# Side-chain edits to a minibinder against a DUF4440 domain-containing protein

The site on this target, a DUF4440 domain-containing protein from Actinomycetes, posed a problem of mixed chemistry. A binder had to span a proline-rich loop, a helix bearing both acidic and nonpolar side chains, and a neighbouring strand, covering greasy surface without leaving polar groups buried and unpaired. All structures and binding outcomes here were computed, not measured.

Target sequence: MPINDAKSLHAAWAERFNAKDLDGMLELFEQDAVFVPQPGAPTTGGETRQALSGFLELGLPINLEVRHLYLAGDVALAVADWSIAGTAADGSQVDMAGTTADVLRRGNDGWKFAIDNPLGTA

Starting binder sequence: VGVYERFAEALKRRIRRRAERAGIPEEEYEPVFEAIDSASSSPVAFFRFAQLAWRLFRESGGDMREALEELARLR

Backbone model:
């Protein structure tokens, strides 16, 4: 289902992450979207899939809330807070959090991430 | 070799750059690089270490030496 409101994109993505739906998460990225799992190390395509699969290996849900969204026509800048906490599948304790700097874009198939940058201030 | 090696190198590059700006000699941050390499063995280990490193750098303000010492102990 297309995302028709820019403010809804993050919640839709978090729902898919929490369902461990990697393909569904990637459907909310533009074909040429850039993901930045590590500052200074952007990914596209297959590397993005590999990095997202790594986050899913934590086996823990994400909490993701939009703090600010600035809409300029078919483009939006989003600042969202996220956290992942608990006991990972390997028994280790996880307490991760960050604030994104994301670019969303409206296309023919609704709003999608053009840039997903989870550690935007780092 | 894969995407996590590239992520590890990006993290090390940022650490080296910040340590050099703070006047910290390589022998003081080299153990952190060894810890990053160890953490690169799994996505869970790597993302835990990387997230902690970025948090400590943000919170240290300019006390890069203290942040690096903490990271070196967390292996």
């Amino acid at each position: 289902m297309p995302i028709n409101d820019a403010k809804s994109l993050h919640a839709a993505w978090a729902e898919r992450f929490n369902a461990k739906d990697l393909d569904g998460m990637l459907e909310l990225f533009e074909q040429d979207a850039v993901f930045v799992p590590q500052p200074g190390a952007p990914t596209t395509g297959g590397e993005t899939r590999q990095a997202l699969s790594g986050f899913l290996e934590l086996g823990l849900p994400i909490n993701l809330e939009v703090r600010h969204l600035y809409l300029a026509g078919d483009v939006a800048l989003a600042v969202a807070d996220w956290s992942i906490a608990g006991t990972a599948a390997d028994g280790s304790q996880v307490d991760m959090a960050g604030t994104t700097a994301d670019v969303l874009r409206r296309g023919n198939d609704g709003w999608k991430f053009a840039i997903d940058n989870p550690l935007g201030t780092a | 070799v894969g995407v996590y090696e590239r992520f590890a190198e990006a993290l090390k590059r940022r650490i080296r750059r910040r340590a050099e700006r703070a006047g910290i000699p390589e022998e003081e941050y080299e153990p952190v690089f060894e810890a990053i390499d160890s953490a690169s063995s799994s996505p869970v280990a790597f993302f835990r270490f990387a997230q902690l490193a970025w948090r400590l750098f943000r919170e240290s303000g300019g006390d890069m030496r203290e942040a690096l010492e903490e990271l070196a102990r967390l292996r």

The 75-residue minibinder met the target through its first and third helices. Each mutant was built from and compared with the best design so far, called the template. Edits always refer to the binder.

## R6H+F7Y+F46W

In binder helix 1, Arg6 formed a salt bridge with target Glu47 and a hydrogen bond to the backbone of target Pro42, while Phe7 lay against target Pro37, Gln38, Ala41, Thr43 and Ala51. Binder Phe46, in helix 3, only grazed target Gln38. When the three edits were made, predicted binding went down sharply.

The mutant could not be placed reliably on the target. Histidine is shorter than arginine and mostly uncharged, and tyrosine adds a hydroxyl in close quarters, so either could have contributed.

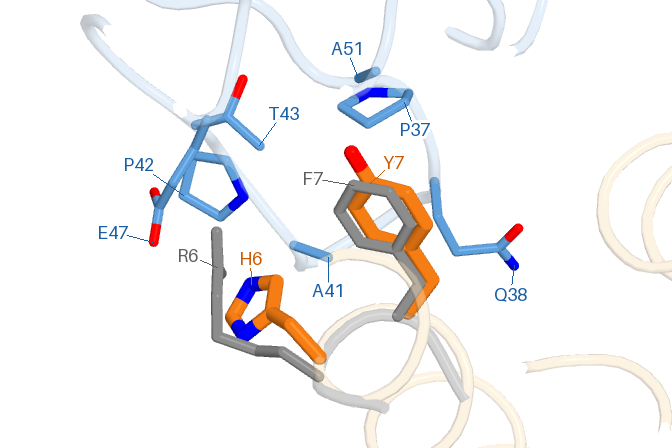
F7Y and R6H, with old side chains in gray and new ones in orange, beside target Pro37, Gln38, Ala41, Pro42, Thr43, Glu47 and Ala51 in blue. Each close-up shows one of several predicted models, with close polar atoms joined by dashes; the text goes by what most predictions agree on, which may be fewer bonds.

## R58H

Binder Arg58, in helix 3, had no lasting contact with the target. Next to the template, the R58H mutant was predicted to bind about equally well. Histidine found no partner either, and the edit was not kept.

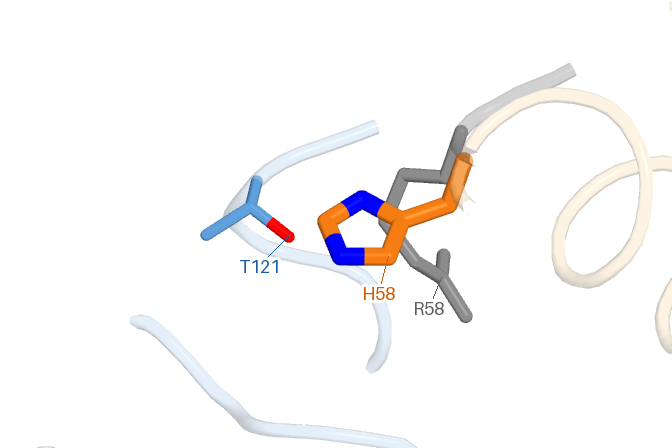
R58H with target Thr121.

## R6M+R13L+R48S

In binder helix 1, Arg6 engaged target Pro42 and Glu47, and Arg13 brushed target Gly40. In helix 3, Arg48 rested on target Ser92 and Val94 and hydrogen-bonded to the backbone of target Gln93. In summary, the prediction was a large setback.

No dependable binding geometry emerged. Methionine cannot reproduce the salt bridge of binder Arg6, a plausible cause, although two other arginines were removed with it.

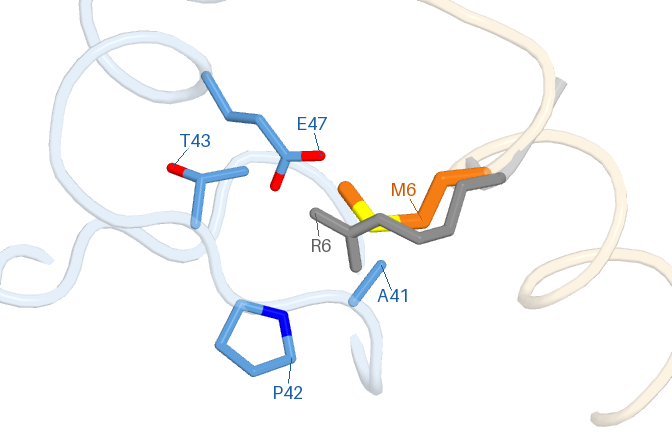
R6M, with the mutant laid onto the template's pose, beside target Ala41, Pro42, Thr43 and Glu47.

## W54R

Binder Trp54, in helix 3, touched target Gln38, Pro39 and Ala122. When W54R was applied, computed binding went up, and the mutant became the template.

Arg54 lay against target Leu119 instead. Arginine can pack with its aliphatic stem while keeping its charged tip solvated, which may have suited these loops better than a rigid indole.

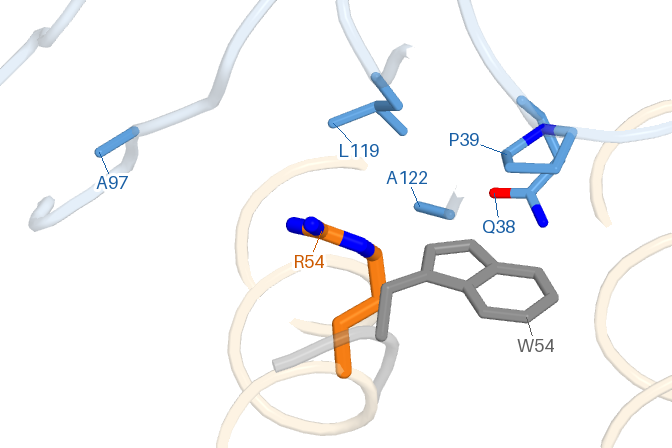
W54R with target Gln38, Pro39, Ala97, Leu119 and Ala122.

## R58A

Binder Arg58 still lacked a steady partner on the target. With R58A, the binder's modelled hold was essentially unchanged. Alanine, like histidine, made no lasting contact, suggesting that this position contributed little. The template kept arginine.

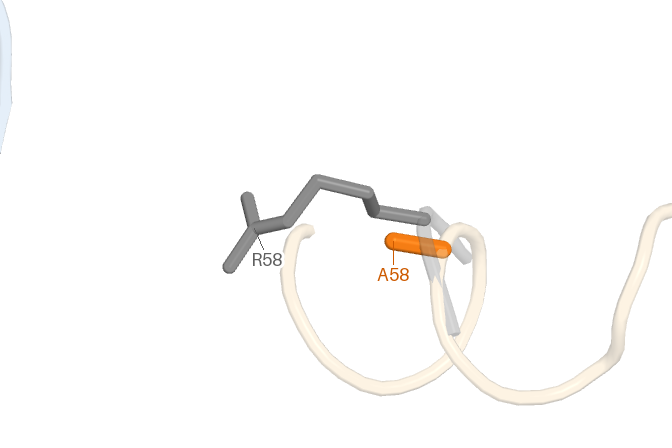
R58A, with no target residue near enough to draw.

## V3H+R6F+F47I

In binder helix 1, Val3 touched target Glu47 and Gln50, and Arg6 bonded to target Pro42 and Glu47. In helix 3, Phe47 sat against target Pro37, Phe55 and Met96. Making these edits sent predicted binding far down.

The mutant's placement was too uncertain to assign contacts. Loss of the binder's Arg6 salt bridge was again a candidate, but the bulkier His3 or β-branched Ile47 might also have fitted poorly.

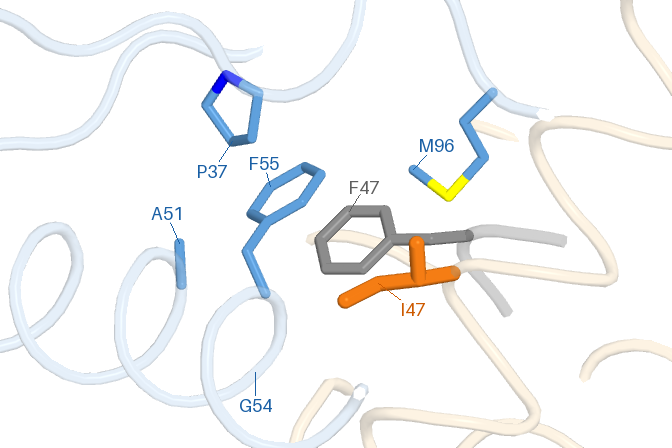
F47I with target Pro37, Ala51, Gly54, Phe55 and Met96.

## V3A+R6P+R14K

All three edits fell in binder helix 1, where Val3 met target Glu47 and Gln50, Arg6 held target Pro42 and Glu47, and Arg14 leaned on target Pro39. Compared with the template, this mutant was predicted to bind far worse.

No trustworthy complex was obtained. Proline lacks both arginine's charge and a backbone amide hydrogen, so it may have distorted the helix besides removing the salt bridge. Its effect could not be separated from the other edits.

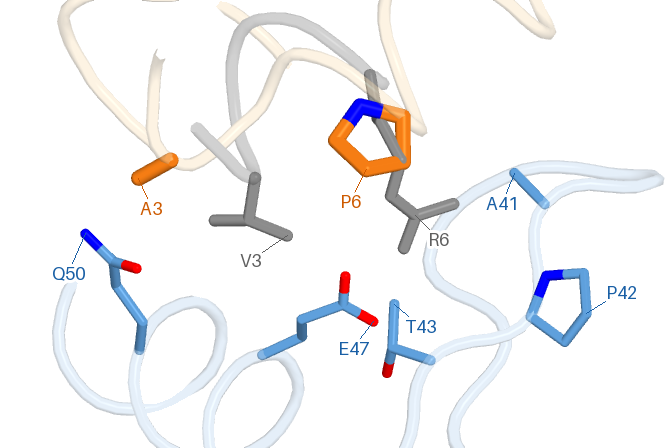
V3A and R6P with target Ala41, Pro42, Thr43, Glu47 and Gln50.

## F47L

Binder Phe47, which contacted target Pro37, Phe55 and Met96, was now edited alone. The computed result was an improvement, and F47L joined W54R in the template.

Leu47 nestled against target Phe55 and Leu58. Elsewhere, binder Tyr4 gained contact with target Ala51 and Gly54 and a hydrogen bond to the Ala51 backbone, while binder Gln51 lost its bond to the backbone of target Ala97. The smaller, still hydrophobic leucine probably let the binder settle closer to the target helix.

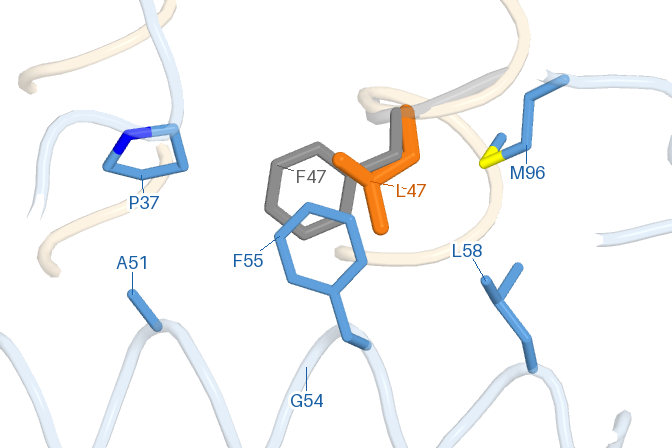
F47L with target Pro37, Ala51, Gly54, Phe55, Leu58 and Met96.

## A35K+R48L+L52A

Binder Arg48 touched target Ser92 and Val94 and bonded to the backbone of target Gln93. Binder Ala35 (helix 2) and Leu52 (helix 3) had no persistent target contacts. Once these edits were applied, predicted binding rose, and all three were carried forward.

Leu48 gave up the hydrogen bond but covered target Val94 and Met96, and binder Leu47 now reached that methionine too. Binder Lys35 and Ala52 made no steady contact. A more continuous hydrophobic patch was the likeliest explanation, though R48L was never tested alone.

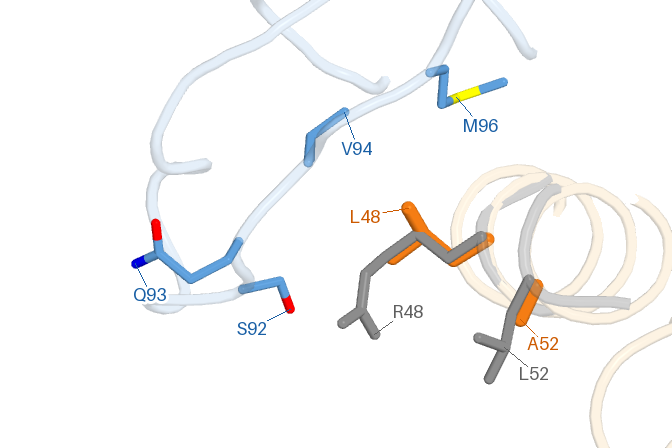
R48L and L52A with target Ser92, Gln93, Val94 and Met96.

## Y4R

Binder Tyr4, in helix 1, lay over target Ala51 and Gly54 and hydrogen-bonded to the Ala51 backbone. With Y4R, the binder's predicted hold loosened greatly.

Arg4 kept no stable contact. Binder Phe46 gained contact with target Gln38, and binder Arg54 bonded to the backbone of target Ala97, but these did not compensate. Alanine and glycine leave a shallow surface on a helix, which probably suited a flat ring better than a flexible, charged chain.

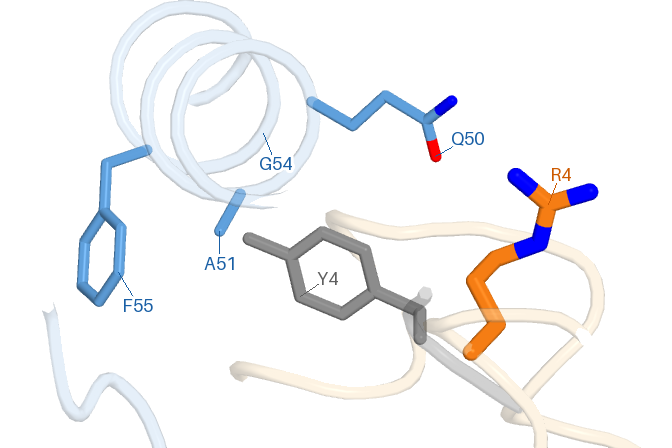
Y4R with target Gln50, Ala51, Gly54 and Phe55.

## Y4W

The same Tyr4, with its backbone hydrogen bond and its contacts to target Ala51 and Gly54, was replaced by tryptophan. When this edit was made, computed binding stayed about level, and the template kept tyrosine.

Trp4 covered both target residues without the hydrogen bond. Together with Y4R, this suggested that aromatic packing mattered more here than the hydroxyl.

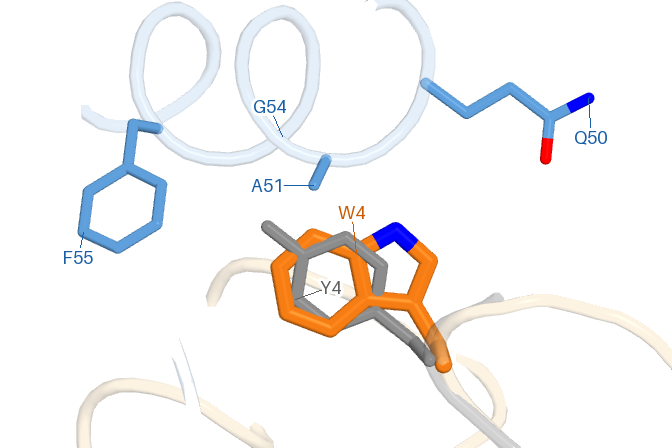
Y4W with target Gln50, Ala51, Gly54 and Phe55.

## L11F+R14Y+L48I

In binder helix 1, Leu11 skimmed target Gln38 and Arg14 rested on target Pro39. In helix 3, Leu48 covered target Val94 and Met96. Relative to the template, the mutant was predicted to bind worse.

Binder Phe11 packed against target Gln38, to which binder Arg54 also gained a hydrogen bond. However, Tyr14 lost target Pro39, and Ile48 retained only target Val94. Either loss might have outweighed the gains, and isoleucine also favors helices less than leucine does.

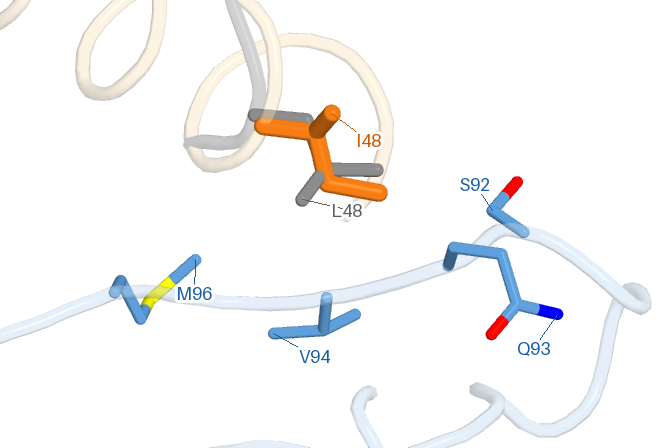
L48I with target Ser92, Gln93, Val94 and Met96.

## R18K

Binder Arg18, in helix 1, made no sustained contact with the target. In summary, R18K was a neutral change in the prediction and was not adopted. Lysine preserved the charge and likewise found no partner.

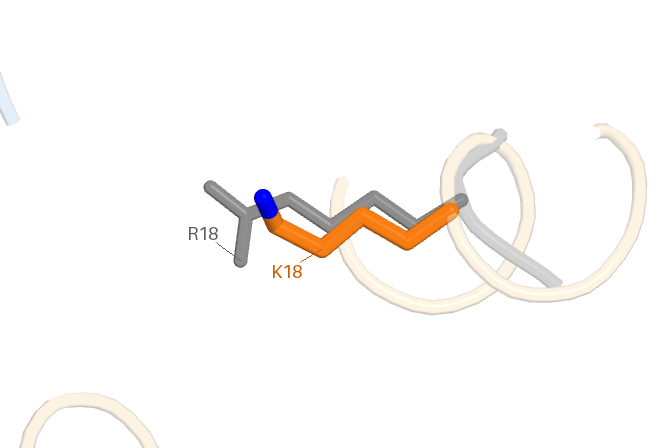
R18K, with no target residue near enough to draw.

## Y4W+E28D+R73N

Binder Tyr4 packed over target Ala51 and Gly54 and bonded to the former's backbone, whereas binder Glu28 (helix 2) and Arg73 (helix 4) had no regular target partners. When the edits were applied, expected binding stayed roughly flat, and the template was retained.

Trp4 again covered the same target pair, and the other new residues stayed unengaged. A salt bridge between binder Arg55 and target Asp95 disappeared at no evident cost.

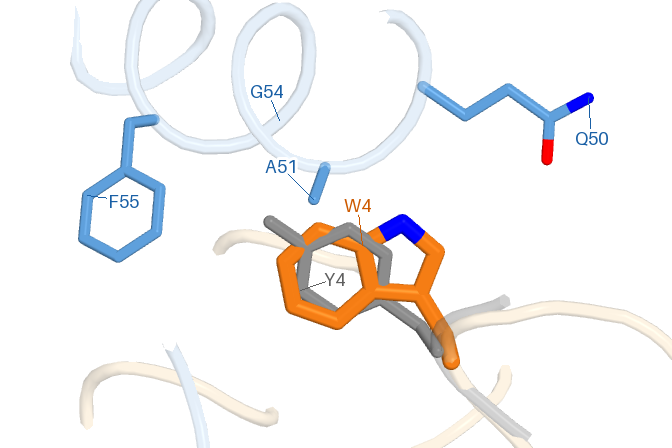
Y4W with target Gln50, Ala51, Gly54 and Phe55.

## A22S

Binder Ala22, in helix 1, had no steady target contact. With A22S, the modelled hold on the target was about the same, and the edit was dropped.

Ser22 made no lasting contact either. The bridge from binder Arg55 to target Asp95 vanished again, for reasons the contacts did not explain, suggesting that it contributed little.

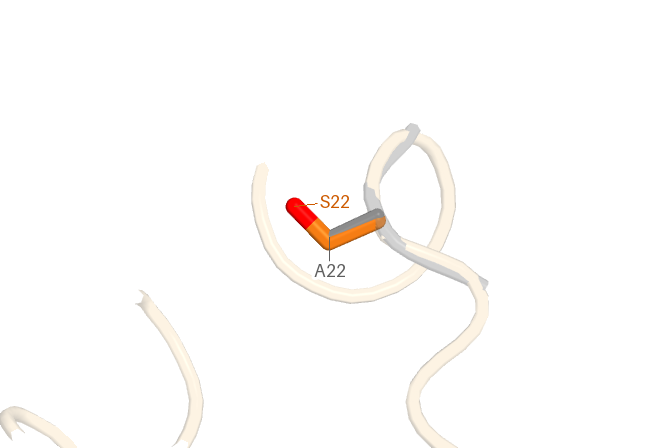
A22S, with no target residue near enough to draw.

## L56M

Binder Leu56 belonged to helix 3 but did not consistently touch the target. Making L56M left predicted binding about where it was. Methionine, another nonpolar residue of similar size, added no contact and was not kept.

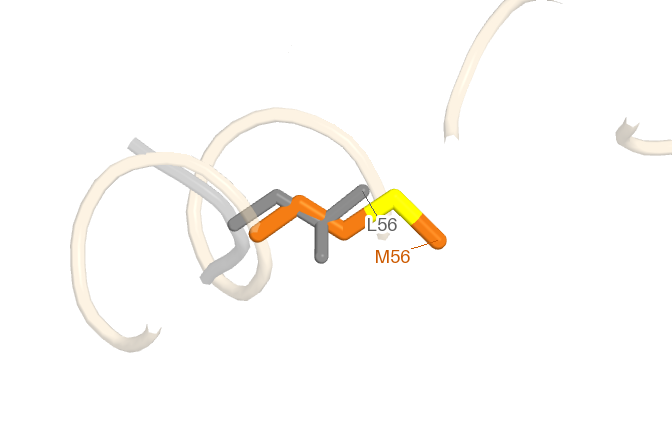
L56M, with no target residue near enough to draw.

## The assembled design

The best design overall carried A35K+F47L+R48L+L52A+W54R. It was predicted to bind far better than the starting binder, and its interface was modelled with confidence.

Final binder sequence: VGVYERFAEALKRRIRRRAERAGIPEEEYEPVFEKIDSASSSPVAFLLFAQAARRLFRESGGDMREALEELARLR

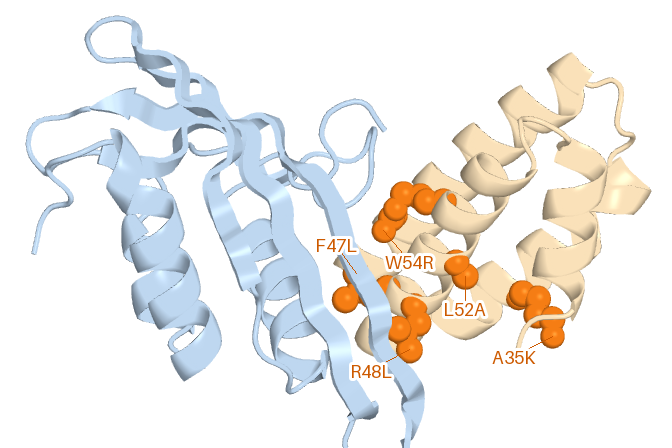
The whole final complex, with the target in pale blue, the binder in pale orange and the side chains that differ from the start as orange spheres.

## What the predictions favored

On binder helix 3, the predictions favored leucines at positions 47 and 48, covering target Phe55, Leu58, Val94 and Met96, although only Leu47 was tested alone. At binder position 54, arginine against target Leu119 was preferred to tryptophan. Binder Pro43, Val44 and Gln51 added packing but were never varied.

On helix 1, they favored an aromatic ring at position 4, tyrosine or tryptophan, over target Ala51 and Gly54. The best design also kept Val3 against the target helix, Phe7 and Arg14 on the proline-rich loop, and Arg6 linking target Glu47 and the Pro42 backbone. Every mutant lacking Arg6 was predicted to be far worse, though each carried other edits.

Edits at binder positions 18, 22, 56 and 58 made little computed difference. The predictions argued most directly against arginine at position 4 and, less certainly, against replacing Arg6 or putting isoleucine at position 47 or 48.